Biochemist: The target is a DUF1311 domain-containing protein: MRAYILTIALALSTSSSFAVSTCDSMPTKNQRMDCWSNLIGDYQREAEEYAFAVQESKKVPANVKHAVEEKHQAISNDANARCRKDELGYPENTCYIQQIQMFKDFTYKQTSKFGVPDKRLN

The starting design is a 67-residue minibinder: MSALRRIIYELREINFYLEYSLKYSLRRALFDAGDPEGMEEVDSIVESLQEYVNRLIEEVERYMASQ

Co-folded model of the target and the binder:
């Protein structure tokens, strides 16, 4: 009984990965574009709130705050350097989201020991 | 100081919206219509808006540095 409860909880916590794949399954081009735009906007807002939480912390050293700020502002350039481009020259959507996730992972590694809440979940 | 930092982050979010929602959507429509001159016009206009937002960020940053 306890194992089933944990399995159900883990399955529910992975729903954001499923949402990423479902944008491409939308039936019209406009629906797919709207889905991807909203999803990337959500990931970007989450990354911004994580960066903001770091900057507001009284426990994170100034050099760590600076490193997080630089990494946050570098997401677009990192995506442009690493990702294949769509026909308009923008990084592929899933690759761009992966660059945002890498920023969140970097921020966790740099700041969790200073008590910044873990904001990696999607 | 928190309020000023929040303002900077909101201005950055405006630049993100201008690039990845507005500019992208307009360019997509013009690309599909085969209008490369229209795409260049959109690029010029949106980039000018982003430059004005960047000037505001710089002004807020200068004010914060003077505190």
């Amino acid at each position: 009984m306890r194992a089933y409860i944990l399995t159900i909880a883990l399955a529910l916590s992975t729903s954001s990965s499923f949402a990423v794949s479902t944008c491409d399954s939308m039936p019209t081009k406009n629906q797919r574009m709207d889905c991807w735009s909203n999803l990337i906007g959500d990931y970007q807002r989450e990354a911004e709130e994580y960066a903001f939480a770091v900057q507001e912390s009284k426990k994170v050293p100034a050099n760590v705050k600076h490193a997080v700020e630089e990494k946050h502002q570098a997401i677009s350039n990192d995506a442009n350097a690493r990702c294949r481009k769509d026909e308009l020259g923008y990084p592929e959507n899933t690759c761009y989201i992966q660059q945002i996730q890498m920023f969140k992972d970097f921020t966790y590694k740099q700041t969790s020991k200073f008590g910044v809440p873990d904001k990696r979940l999607n | 100081m928190s309020a000023l930092r929040r303002i900077i982050y909101e201005l950055r979010e405006i630049n993100f919206y201008l690039e990845y929602s507005l500019k992208y959507s307009l360019r997509r429509a013009l690309f599909d219509a085969g209008d490369p001159e229209g795409m260049e016009e959109v690029d010029s206009i949106v980039e000018s808006l982003q430059e004005y937002v960047n000037r505001l960020i710089e002004e807020v940053e200068r004010y914060m540095a003077s505190q």

Where do they meet?

Structural biologist: The binder's first helix lies across a largely helical face of the target. Its beginning sits by target F52 and E56, its middle by I40, G41, R45 and E48, and its far end by M33 and the loop carrying D86, E87, L88 and Y90. All the structures and binding effects here are computed, and would need confirming by experiment.

Biochemist: Take S2→Q/R28→Y. Binder S2 hydrogen-bonds to target E56, while R28 forms a salt bridge with target E87 and rests against K29, M33 and L88. True or false: this mutant is predicted to bind less well than the start.

Structural biologist: True. Q2 keeps the bond to E56, and Y28 keeps much of the packing, with a hydrogen bond to E87 replacing the salt bridge. Neither mutation can be singled out, and the start remains the baseline.

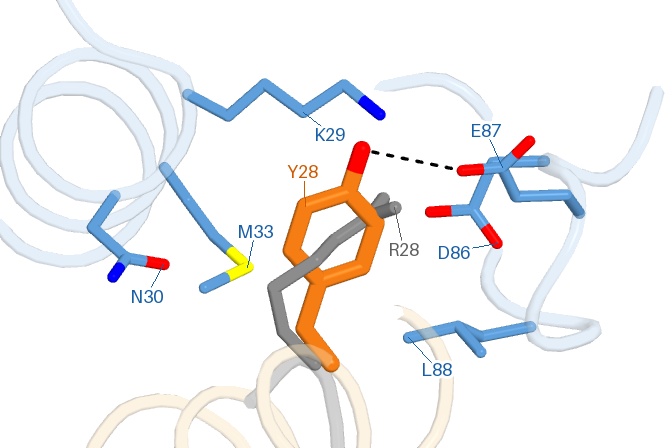
R28→Y near target K29, M33, E87 and L88, with the old side chain gray, the new one orange and target residues blue. Each close-up shows one of several predicted models, with close polar atoms joined by dashes; the discussion ignores those that don't recur across predictions.

Biochemist: Binder F31 leans on target E87 and L88. Is predicted binding gained or reduced with F31→W?

Structural biologist: Neither; it's about the same. Tryptophan touches the same loop residues, so the larger ring apparently finds nothing more to hold. F31 stays.

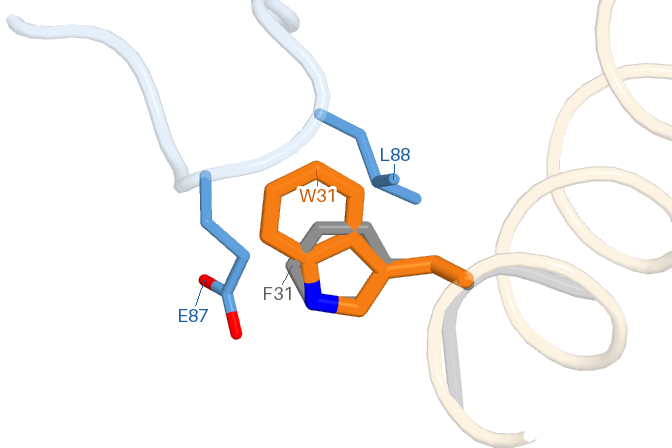
F31→W beside target E87 and L88.

Biochemist: Binder E13 lies against target E48, a like charge. Y24 contacts target M33, L88 and Y90 and hydrogen-bonds to D86. How does E13→K/Y24→H alter the modelled interaction?

Structural biologist: It is diminished. K13 pairs with target E49 but also lies against the positive R45. H24 still reaches D86 and Y90 but loses M33 and L88. Either change could be responsible, and neither is kept.

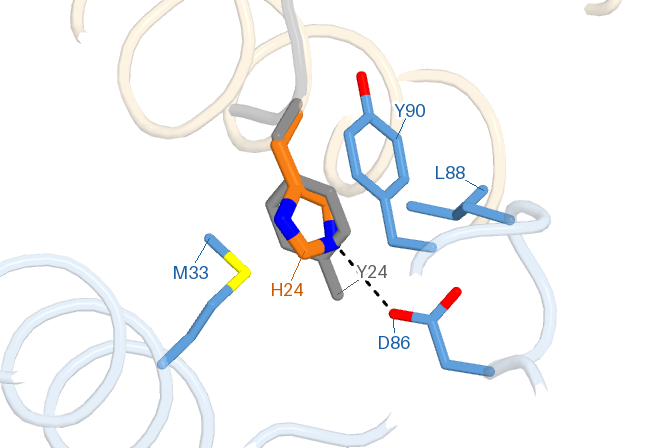
Y24→H among target M33, D86, L88 and Y90.

Biochemist: Binder R12 makes a salt bridge with target E69 and touches Q73. Would the predictions class R12→E as affinity-enhancing, affinity-reducing or neutral?

Structural biologist: Affinity-reducing, by a wide margin. Glutamate puts a negative charge next to E69 and loses Q73. Turning attraction into repulsion is the likely cause, so R12 stays.

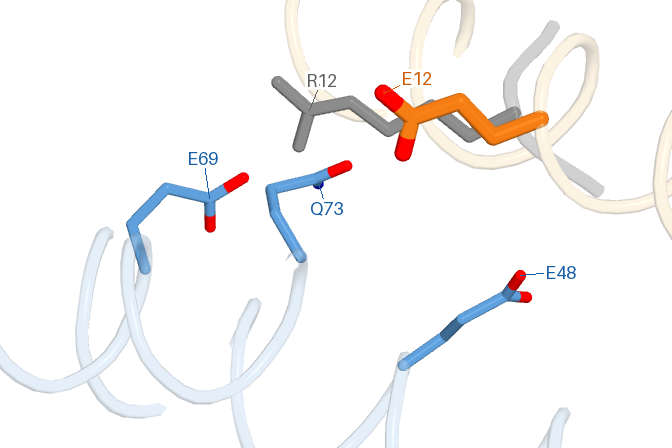
R12→E near target E48, E69 and Q73.

Biochemist: Back to binder Y24, with its hydrogen bond to target D86 and its packing on M33, L88 and Y90. Is Y24→K a predicted gain, a loss or neutral?

Structural biologist: A gain. Lysine's carbon chain preserves that packing, while its charged tip forms a salt bridge with D86. That combination probably suits a greasy patch edged by an acid, even though binder F16 and Y20 lose touch with target Y96. This becomes the baseline.

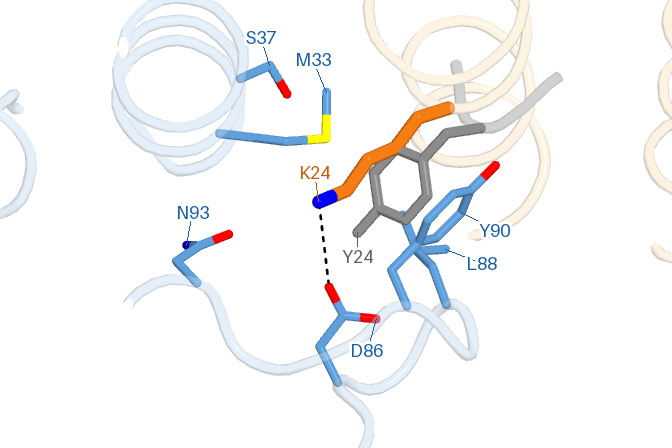
Y24→K with target M33, D86, L88 and Y90.

Biochemist: Binder R6 pairs with target E49 and lies on F52. True or false: with R6→K, predicted binding falls below the baseline's.

Structural biologist: False; it's about as good. Lysine loses the salt bridge and only grazes F52, which suggests those contacts contribute little. The baseline keeps R6.

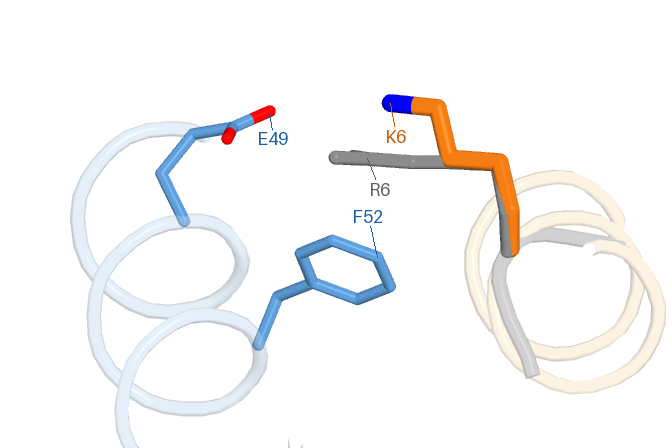
R6→K near target E49 and F52.

Biochemist: In this baseline, binder E13 forms a salt bridge with target R45, close to E48. Does E13→K alone gain or reduce computed binding?

Structural biologist: It reduces it. K13 lies against E48 and pairs with E49, but the link to R45 goes, and binder K24 slips off target L88. A positive charge may sit poorly so near R45, despite the neighboring acids. It isn't carried forward.

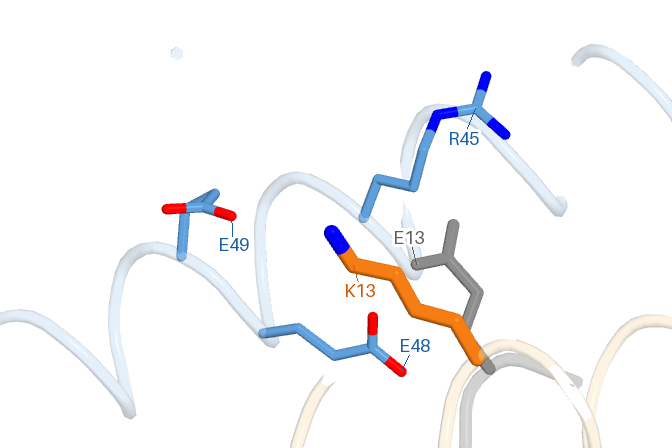
E13→K with target R45, E48 and E49.

Biochemist: Binder R5 touches target F52 and Q55 and pairs with E56. Y9 covers target E48, A51 and F52 and hydrogen-bonds to E69. What does R5→Q/Y9→V do to the predicted interaction?

Structural biologist: It leaves it essentially unaltered. Both new residues touch F52, and V9 retains E48, but their links to A51, Q55, E56 and E69 are gone. The contacts don't explain why that costs so little. The baseline stands.

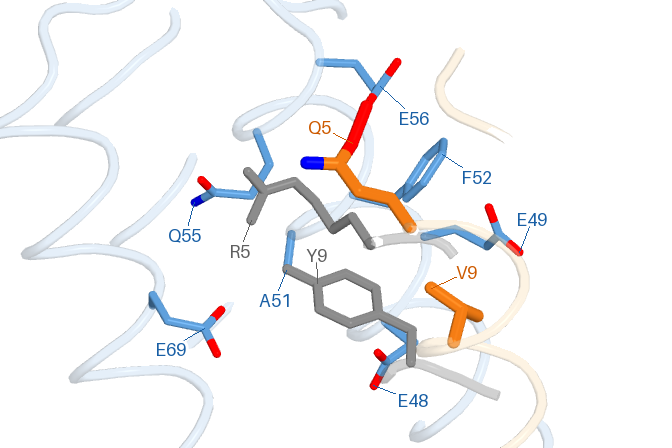
Y9→V/R5→Q near target E48, F52, Q55, E56 and E69.

Biochemist: Binder L30 has no lasting contact with the target. How would you classify L30→A for predicted affinity?

Structural biologist: Neutral. Alanine makes no steady contact either, and the small shifts elsewhere seem not to matter. L30 stays.

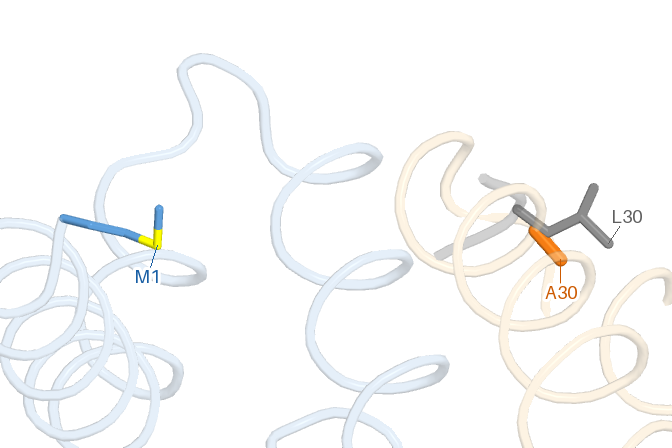
L30→A, with target M1 drawn.

Biochemist: Next is E13→N/S25→L. Binder E13 pairs with target R45 near E48, and S25 just brushes target M33 and D34. Gain, loss or neutral in the prediction?

Structural biologist: A large loss. N13 hydrogen-bonds to E48 but gives up R45. L25 meets M33, while binder K24 and R28 lose their packing on target L88 and K29, respectively. Leucine may be crowding that end, though the two effects can't be separated. Neither is kept.

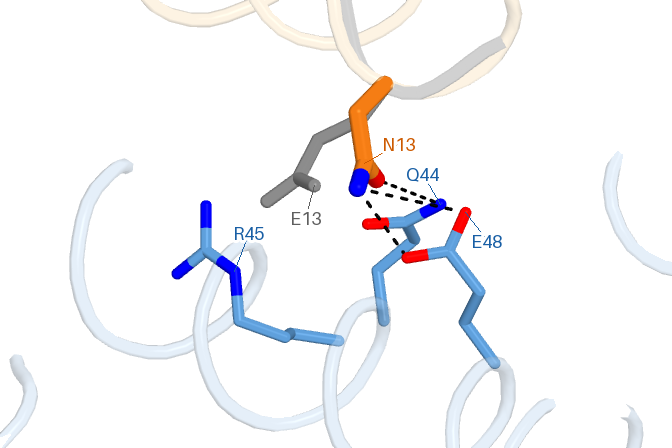
E13→N with target Q44, R45 and E48.

Biochemist: Now E13→Q/S25→P, replacing the same glutamate by target R45 and E48 and the same serine by M33 and D34. True or false: the mutant is expected to bind less well than the baseline.

Structural biologist: False; it's predicted to bind better. Q13 lies along R45 and hydrogen-bonds to the backbone of target G41, with no charge to repel E48. P25 settles against M33. Proline often disrupts helices, but its compact ring may fit here. The credit belongs to the pair, and both join K24 in the new baseline.

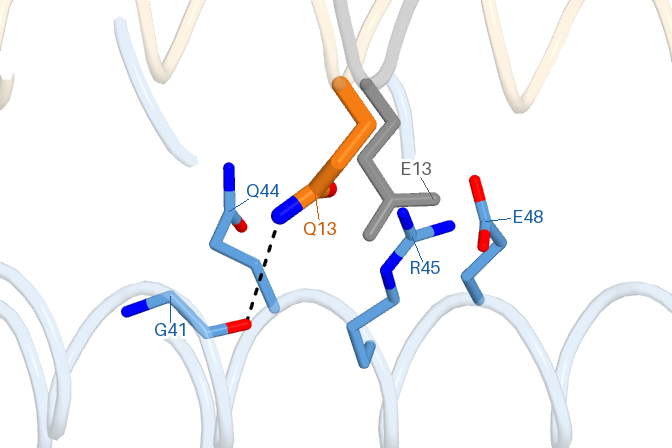
E13→Q with target G41, Q44, R45 and E48.

Biochemist: Binder F16 sits over target I40, G41 and Q44. Is modelled binding gained or reduced with F16→D?

Structural biologist: Greatly reduced. Aspartate keeps Q44, loses I40 and G41, and brings negative charge near target E48. Binder Q13 also loses its bond to G41. Glycine has no side chain, so it probably leaves a flat patch that a ring covers well and a short acid cannot. F16 stays.

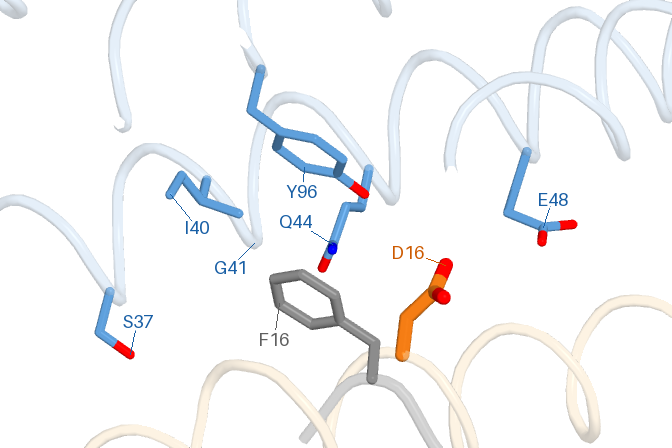
F16→D near target I40, G41, Q44 and E48.

Biochemist: Binder R28 pairs with target E87 and lies against M33, L88 and the like-charged K29. F31 rests on target E87 and L88. How does R28→Q/F31→Y change the computed interaction?

Structural biologist: Hardly at all. Q28 still touches K29, M33 and L88 and hydrogen-bonds to E87, while Y31 sits where phenylalanine did. With the packing largely preserved, there seems little to win or lose. The baseline is unchanged.

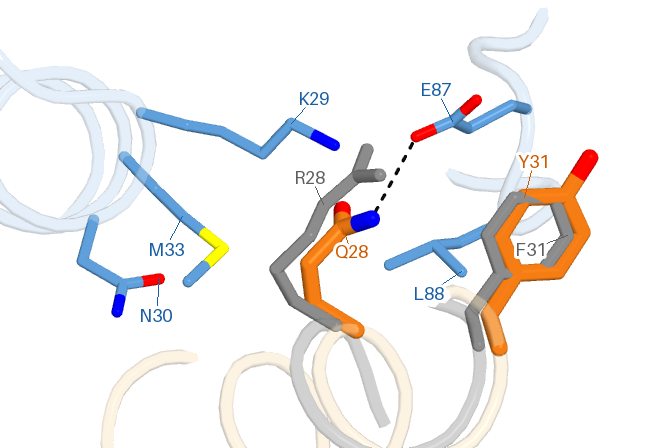
R28→Q/F31→Y with target K29, M33, E87 and L88.

Biochemist: Consider F16→D/R27→L. Binder F16 covers target I40, G41 and Q44, and R27 touches target Y90 and hydrogen-bonds to the L88 backbone. Is it predicted to be affinity-enhancing, affinity-reducing or neutral?

Structural biologist: Affinity-reducing. D16 again abandons I40 and G41 and sits near E48, while L27 trades the hydrogen bond and Y90 for packing on L88. The drop is milder than with F16→D alone, so leucine may offset some of it, but the mutant isn't kept.

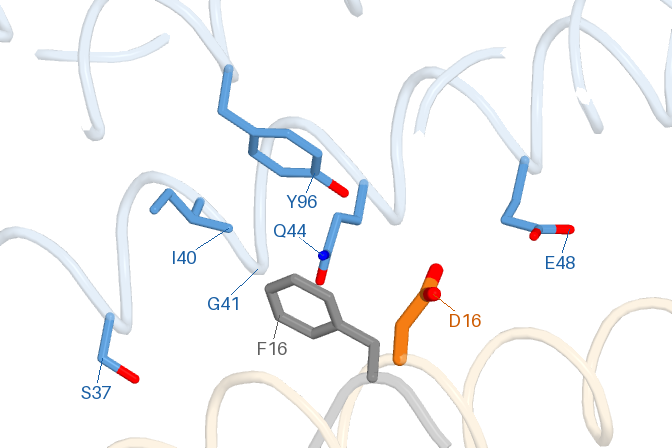
F16→D with target I40, G41, Q44 and E48.

Biochemist: Binder P25 rests on target M33. Would you label P25→Y a predicted gain, a loss or neutral?

Structural biologist: A large loss. Tyrosine keeps M33 and adds a hydrogen bond to target D34, but binder Y20 loses its packing on target S37. A bulky residue here may wedge the helix away, which would also fit the mutant containing S25→L. P25 stays.

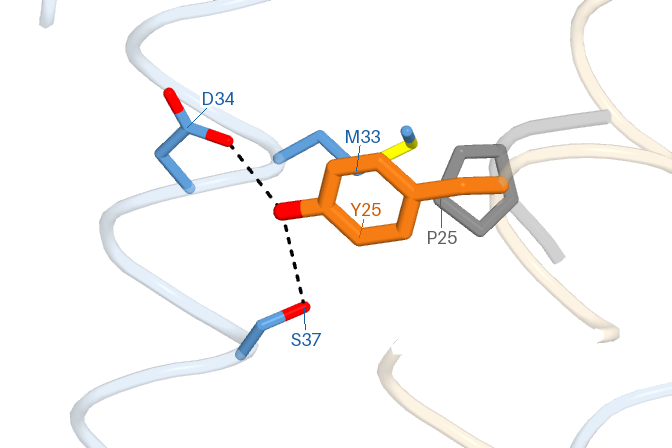
P25→Y beside target M33, D34 and S37.

Biochemist: Binder E19 lies against target Y90 and hydrogen-bonds to it. True or false: E19→F weakens predicted binding.

Structural biologist: True. F19 still touches Y90, now hydrogen-bonding through its backbone. Elsewhere, binder Q13 loses its bond to target G41, and Y20 loses its hold on S37. The ring may shift the helix enough to loosen its middle, so E19 stays.

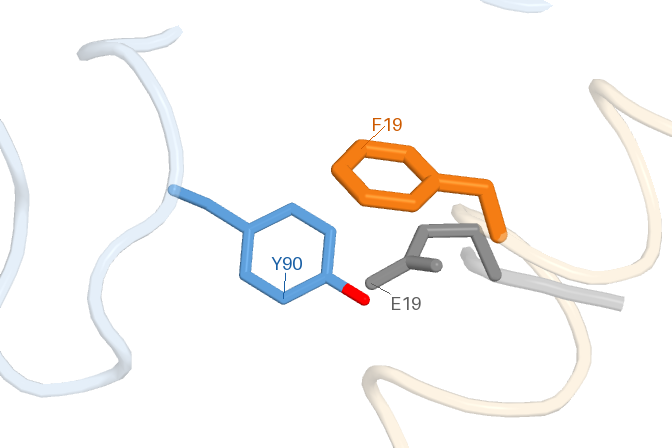
E19→F beside target Y90.

Biochemist: Binder R5 now touches target Q55, and F16 covers target I40, G41 and Q44. Does R5→T/F16→D gain or reduce expected binding?

Structural biologist: It reduces it sharply. T5 touches target F52 instead, and D16 once more loses I40 and G41 and approaches E48. F16→D alone gives a similarly large drop, so this says little about threonine. Neither is kept.

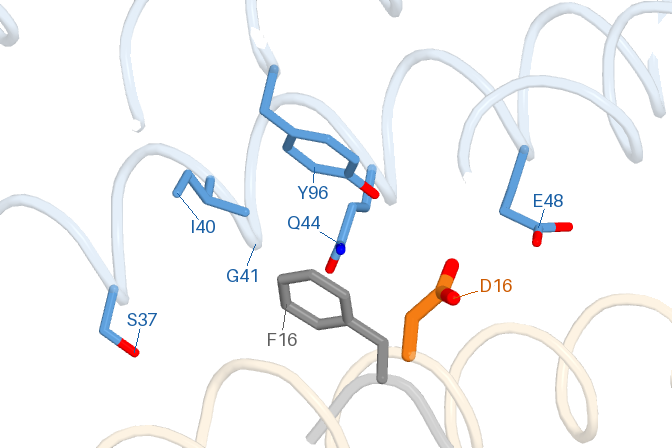
F16→D near target I40, G41, Q44 and E48.

Biochemist: With binder F31 resting on target E87 and L88, how does F31→Y by itself alter the modelled interaction?

Structural biologist: It leaves it much as it was. Tyrosine touches the same residues, and its hydroxyl gains no partner on the target. All three aromatic rings seem to serve about equally, and F31 stays.

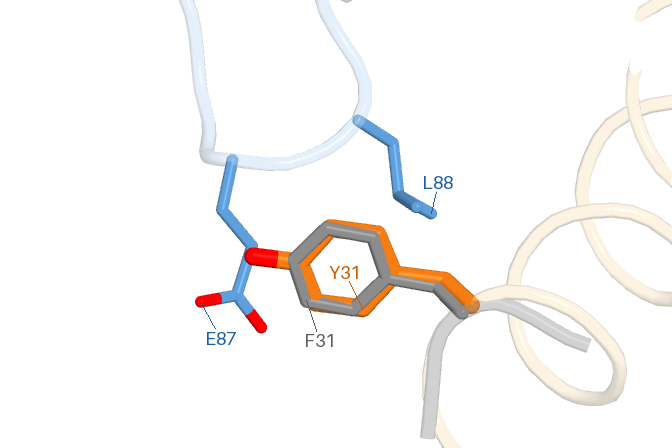
F31→Y beside target E87 and L88.

Biochemist: Binder R28 pairs with target E87 and contacts K29, M33 and L88. How do the predictions classify R28→Q alone?

Structural biologist: Neutral. Glutamine keeps K29, M33 and L88 and hydrogen-bonds to E87. Losing the attraction to E87 may be balanced by losing the repulsion from K29. The baseline keeps R28.

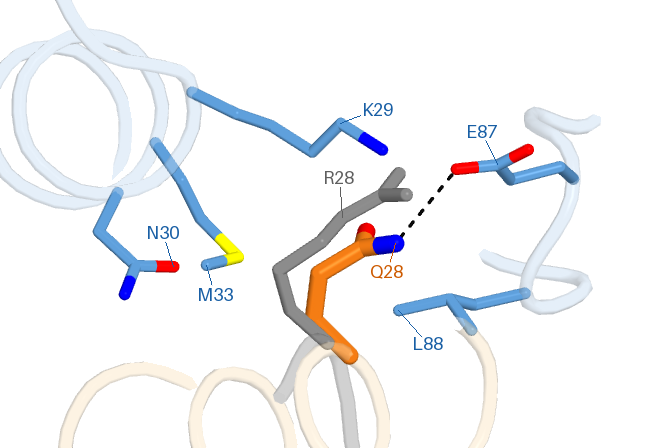
R28→Q with target K29, M33, E87 and L88.

Biochemist: Which design comes out best overall?

Structural biologist: The one carrying E13→Q/Y24→K/S25→P, which has a confidently modelled interface and is predicted to bind far better than the start: MSALRRIIYELRQINFYLEYSLKKPLRRALFDAGDPEGMEEVDSIVESLQEYVNRLIEEVERYMASQ

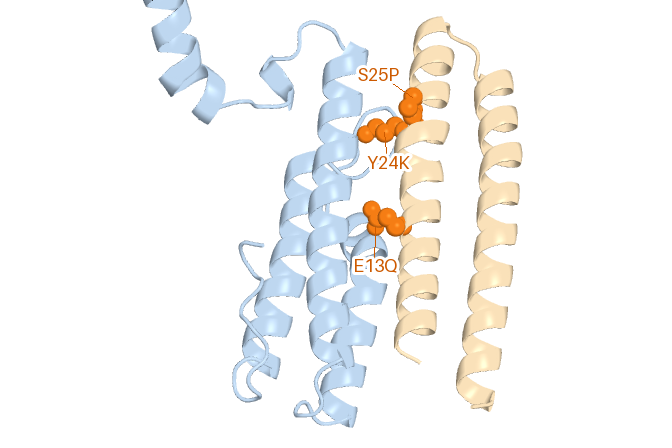
The final complex, with the target pale blue, the binder pale orange and the side chains that differ from the start as orange spheres.

Biochemist: So what does this target want from a binder?

Structural biologist: The predictions favor a helix anchored by R12, whose positive charge meets target E69, and F16, whose ring covers target I40 and G41. An acid at either position is very costly. At binder position 24 they favor lysine, long enough to lie across target M33, L88 and Y90 and charged to meet D86.

They also favor neutral Q13 between target R45 and E48, together with compact P25 against M33, though those two are supported only as a pair. They disfavor lysine at binder position 13, bulk at 25, and phenylalanine in place of E19 beside target Y90.

The edges look more forgiving. The binder tolerates R5→Q/Y9→V, lysine at 6, glutamine at 28, and tyrosine or tryptophan at 31. An extra hydrogen bond or salt bridge is no guarantee of better predicted binding, particularly when neighboring residues lose their contacts in exchange.